# Minibinder substitutions against a Bacillaceae IDEAL domain-containing protein

The target was an IDEAL domain-containing protein from Bacillaceae.

Target sequence: MVNHYIAVQSFVHKIDCFCPGKEHSDKIKVSQGDIISFQYERTYNMVNGWYVLVQVNHSNFYIAVEDLTHYYLQGLFYTETDLELQINYLNFCVNEALDLNDEGKFKAAAEKWIELKEYREKLAGAADSSMKVSL

Starting minibinder: NKAIFLLRMAGFLAILYELMSEEVDRMKREAGGEEEREVADKAEEDMIETLERRAERTLEIANQ

Every structure and every effect on binding described here came from computational prediction, and none was measured.

## The aromatic patches around target W50 and Y72

For binding to the target, the binder substitutions A43Y and D46W were predicted to be very harmful. In the starting design, A43 on helix 2 lay against target Y44 and W50, while D46 hydrogen-bonded to Y44. The mutant could not be placed reliably on the target, perhaps because this snug site had no room for the added rings. The starting design remained the current lead.

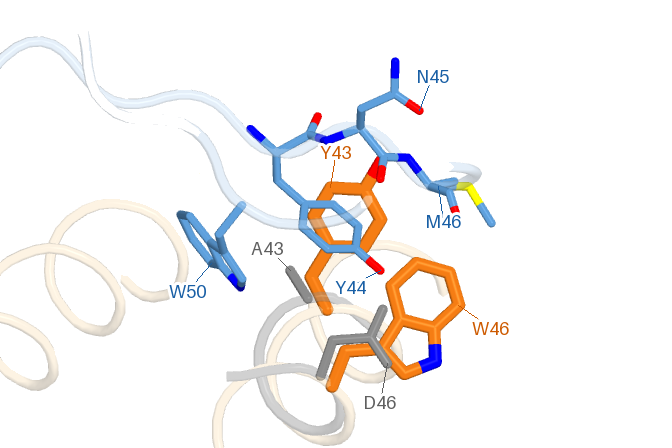
A43Y and D46W laid onto the earlier design's pose near target Y44, M46 and W50, with old side chains gray, new ones orange and target residues blue. Dashes in these pictures mark polar contacts in a single prediction; the discussion ignores those that don't recur across predictions.

The F12N and V39N mutant showed a large loss in predicted affinity and was discarded. Binder F12, on helix 1, had nestled among target F38, T69, Y72 and F77, but asparagine reached only Y72. At position 39, asparagine kept target M46 and lost Y44. Small polar amides were probably poor replacements on these largely nonpolar surfaces.

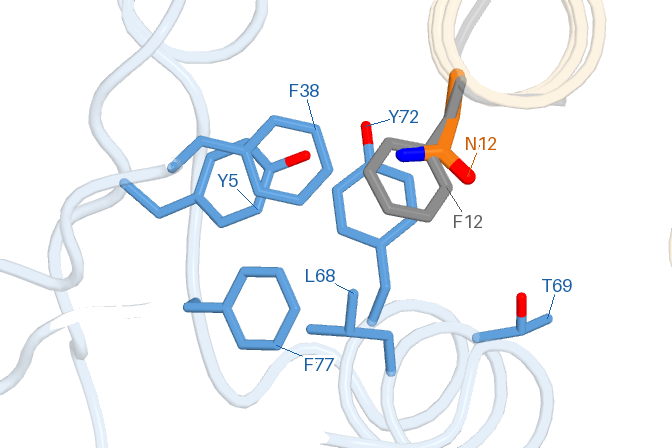
F12N among target F38, L68, T69, Y72 and F77.

The computed binding outcome for M20R with D46S was a large loss, leaving the current lead unchanged. Binder M20 had rested on target W50 and V65, and D46 on Y44, but the mutant's docking was too uncertain to read. A charge on a hydrophobic patch, or the shortening of Y44's hydrogen-bond partner, could have been responsible.

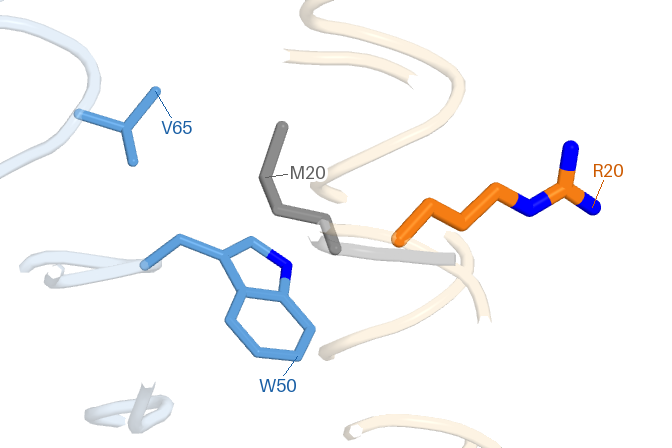
M20R beside target W50 and V65.

## Target R42, F38 and the helix bearing E66

L19A with R57K was predicted to be inconsequential for binding and was not kept. Binder L19 had made a backbone hydrogen bond with target R42, whereas alanine simply lay against that residue. Lysine at 57 leaned on target L73, which arginine had only grazed. Neither original side chain seemed essential in this design.

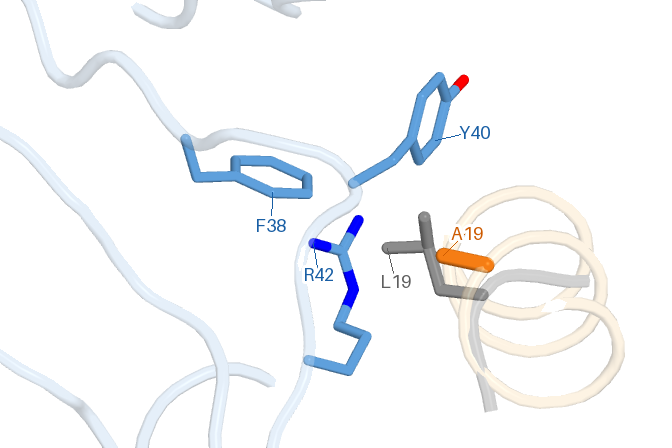
L19A near target F38, Y40 and R42.

The R54K and R57Y mutant showed essentially no change in predicted affinity, so the current lead stood. Lysine preserved binder R54's salt bridge to target E66 and its contact with T69, as expected of a conservative substitution. Tyrosine settled against target L73, while binder M20 slipped off target V65.

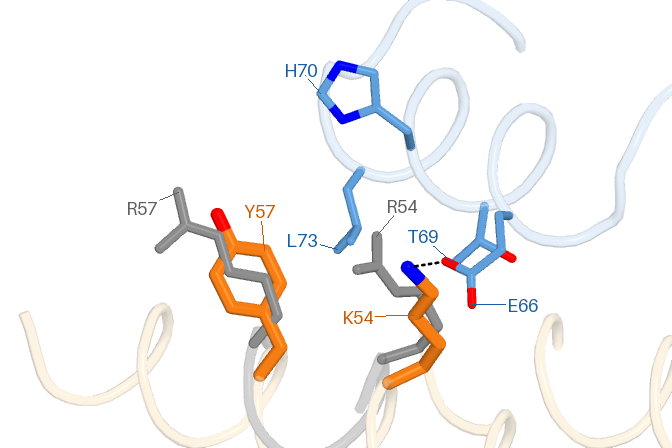
R54K and R57Y facing target E66, T69, H70 and L73.

The predicted binding outcome for G11R with I15F was a gain, and this mutant became the current lead. On helix 1, G11 had made no lasting contact and I15 had only brushed target N3 and Y5. Arginine now reached target T81, and phenylalanine took over target F38 from binder F12. Binder I4 and L7 also met target Y89 and L85. The larger side chains plausibly filled unused space, though their separate contributions were unknown.

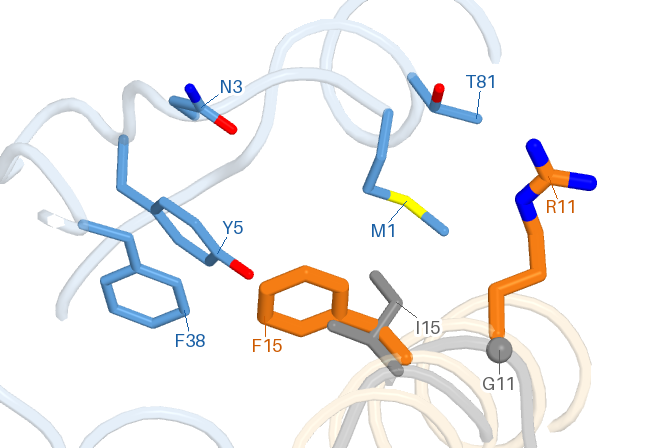
I15F and G11R near target N3, Y5, F38 and T81.

For binding, R11N with F15V was predicted to be harmful, and the current lead kept R11 and F15. Asparagine fell short of target T81, and valine left target F38 for M1. The contacts with target L85 and Y89 disappeared too. This supported the idea that reach mattered at one or both positions.

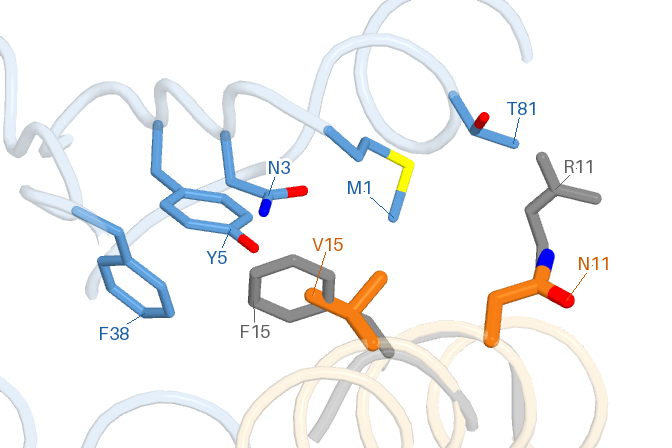
F15V and R11N near target M1, F38 and T81.

The R54M and R57E mutant gained predicted affinity and became the current lead. Binder R54 had formed a salt bridge with target E66 and a hydrogen bond with T69. Methionine gave these up but lay across target E66, T69 and H70. Glutamate at 57 exchanged contact with target L73 for a hydrogen bond to H70, despite sitting near the like-charged E66. Elsewhere, binder E23 gained a salt bridge to target R42. Nonpolar packing and the new polar bonds may have outweighed what was lost.

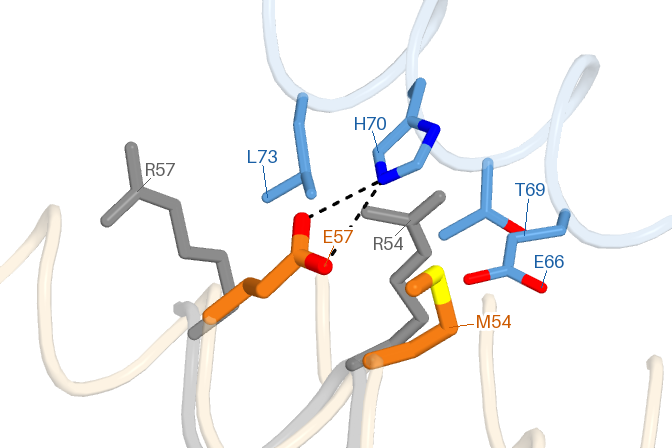
R54M and R57E facing target E66, T69, H70 and L73.

## The flanks at target Y44, L85 and L73

Against this current lead, the computed binding outcome for L7Y with V39E was a wash, and neither was kept. Tyrosine rested on target L85, which binder L7 now scarcely touched. Glutamate maintained V39's contacts with target Y44 and M46, presumably through its methylene groups, so this position could accommodate a charge.

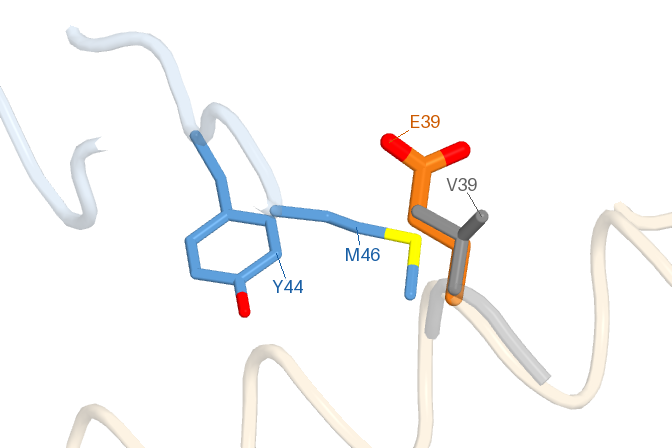
V39E beside target Y44 and M46.

M9A with E36S was predicted to matter little for binding and was not carried forward. Alanine largely gave up binder M9's packing on target Y72 and L73, while position 36 made no consistent contact in either form. Evidently a visible contact could be dispensable.

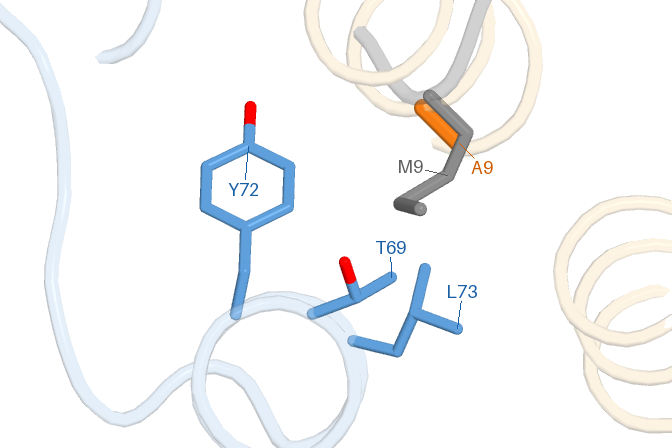
M9A near target T69, Y72 and L73.

The L19Y and A43I mutant lost predicted affinity and was set aside. Tyrosine retained binder L19's contacts with target F38 and R42, reached V52, and hydrogen-bonded to the backbone of Y40 and E41. Isoleucine still touched target Y44 and W50. However, binder V39 lost target Y44 and M46, and the salt bridge from binder E23 to target R42 broke. Extra bulk may have displaced these neighbours.

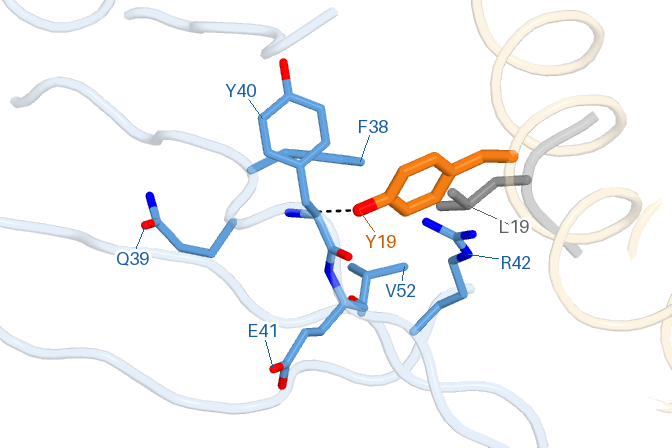
L19Y among target F38, Y40, E41, R42 and V52.

The modelled binding outcome for L7Y with T58V was about even, and the current lead stayed. Tyrosine again covered target L85, but valine loosened binder T58's contact with target L73, and binder I4 left target Y89. For a second time, a mutant carrying Y7 offered no net benefit.

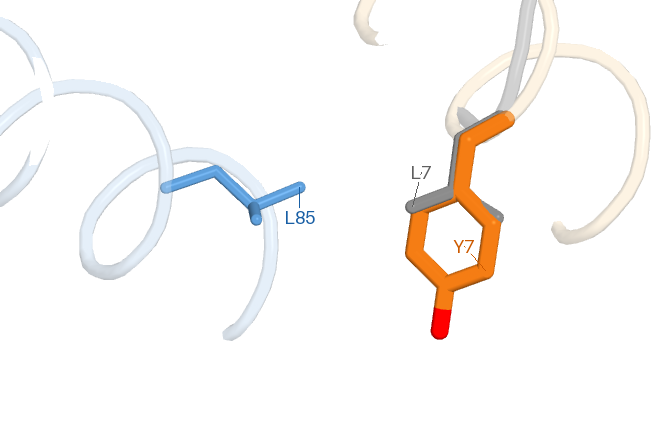
L7Y beside target L85.

For binding, T58Q with I61L was predicted to be harmful, so both were dropped. These positions near the end of helix 2 touched target L73 before and after substitution, although binder F5 lost its hold on that leucine. The fit around L73 may have shifted, but the contacts explained little.

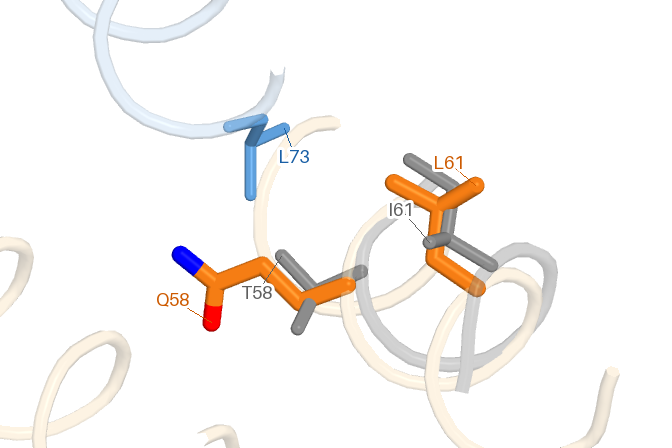
T58Q and I61L around target L73.

## Around target M46, V65 and D82

The K42W and T58W mutant suffered a large loss in predicted affinity and was rejected. Tryptophan at binder position 42 added target Y44 to lysine's contact with M46, while binder V39 lost Y44. Tryptophan at 58 added target Y72 to threonine's contact with L73. The contacts did not account for so steep a fall, although crowding was possible.

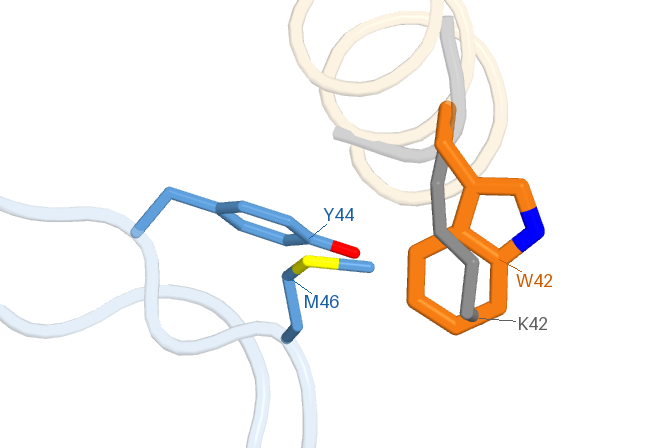
K42W beside target Y44 and M46.

The predicted binding outcome for R11Q with T50W was a wash, and the current lead was retained. Glutamine lost binder R11's hydrogen bond to target T81. Binder T50 had only skimmed target V65 and E66, whereas tryptophan covered both and hydrogen-bonded to T69. The effects may have cancelled, or both may have been small.

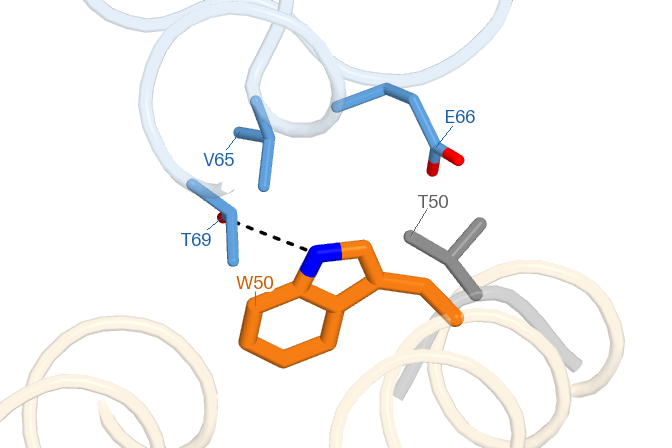
T50W against target V65, E66 and T69.

A43R with E57D was predicted to harm binding and was not adopted. Aspartate kept binder E57's hydrogen bond to target H70, and arginine kept A43's contacts with target Y44 and W50. Yet binder V39 and K42 both came away from target M46, and V39 also left Y44. As with isoleucine, a larger residue at 43 may have pushed this part of helix 2 outward.

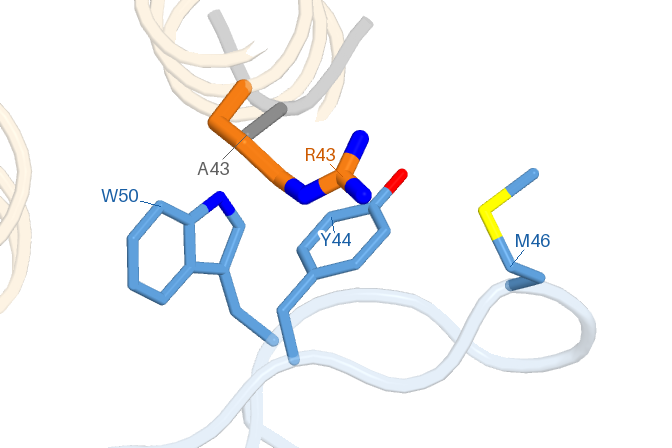
A43R near target Y44, M46 and W50.

The R8E and L19N mutant showed a loss in predicted affinity and was discarded. Binder R8 had lain on target Y78 and formed a salt bridge with D82. Glutamate put a negative charge beside D82 instead, although it hydrogen-bonded to target Q86. Asparagine kept L19's backbone bond with target R42 but lost its packing on F38 and R42, and binder E23's salt bridge broke. Charge repulsion and lost packing were both plausible causes.

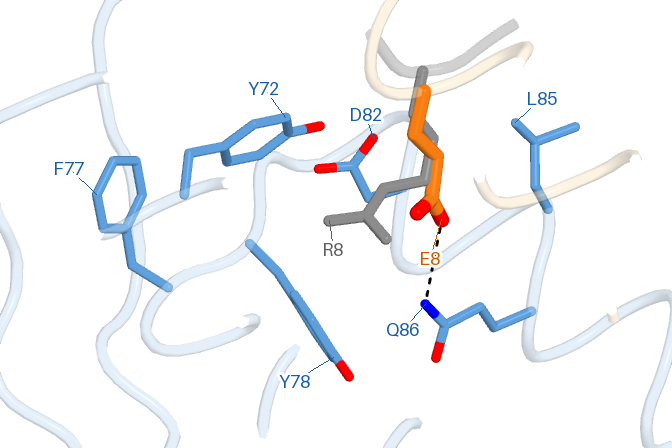
R8E near target Y72, Y78, D82 and Q86.

## The whole interface

The best design carried G11R, I15F, R54M and R57E. Its interface was modelled with confidence, and it was predicted to bind far better than the starting design.

Final minibinder: NKAIFLLRMARFLAFLYELMSEEVDRMKREAGGEEEREVADKAEEDMIETLERMAEETLEIANQ

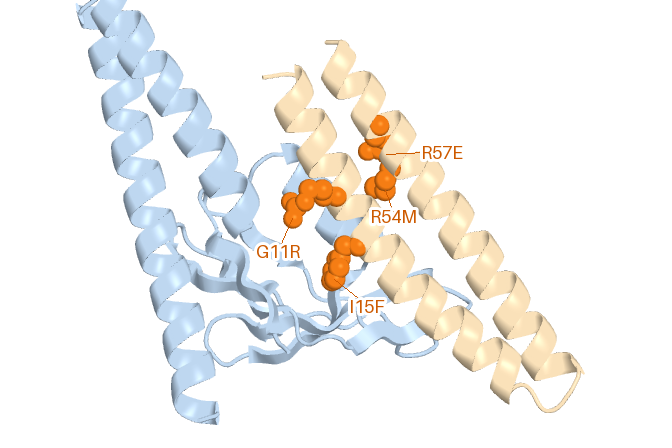
The final complex, with the target pale blue, the binder pale orange and the side chains that differ from the start as orange spheres.

Because substitutions came in pairs, each positional preference remained an inference. On binder helix 1, the predictions favored aromatic F12 against target Y72 and F77, aromatic F15 against target F38, and nonpolar M20 against target W50 and V65. They also favored positive R8 opposite target D82 and a long residue at 11 reaching target T81. Binder E22 and E23, never varied, paired with target R42.

On helix 2, the predictions favored small A43 and hydrogen-bonding D46 beside target Y44, flexible nonpolar M54 together with E57 at target H70, and the original T58 and I61 at target L73. Binder positions 7, 9, 36 and 50 appeared tolerant. The substitutions to avoid, by these predictions, were added bulk at 43, tryptophans at 42 and 58 together, polar residues at 12 or 20, and a negative charge facing target D82.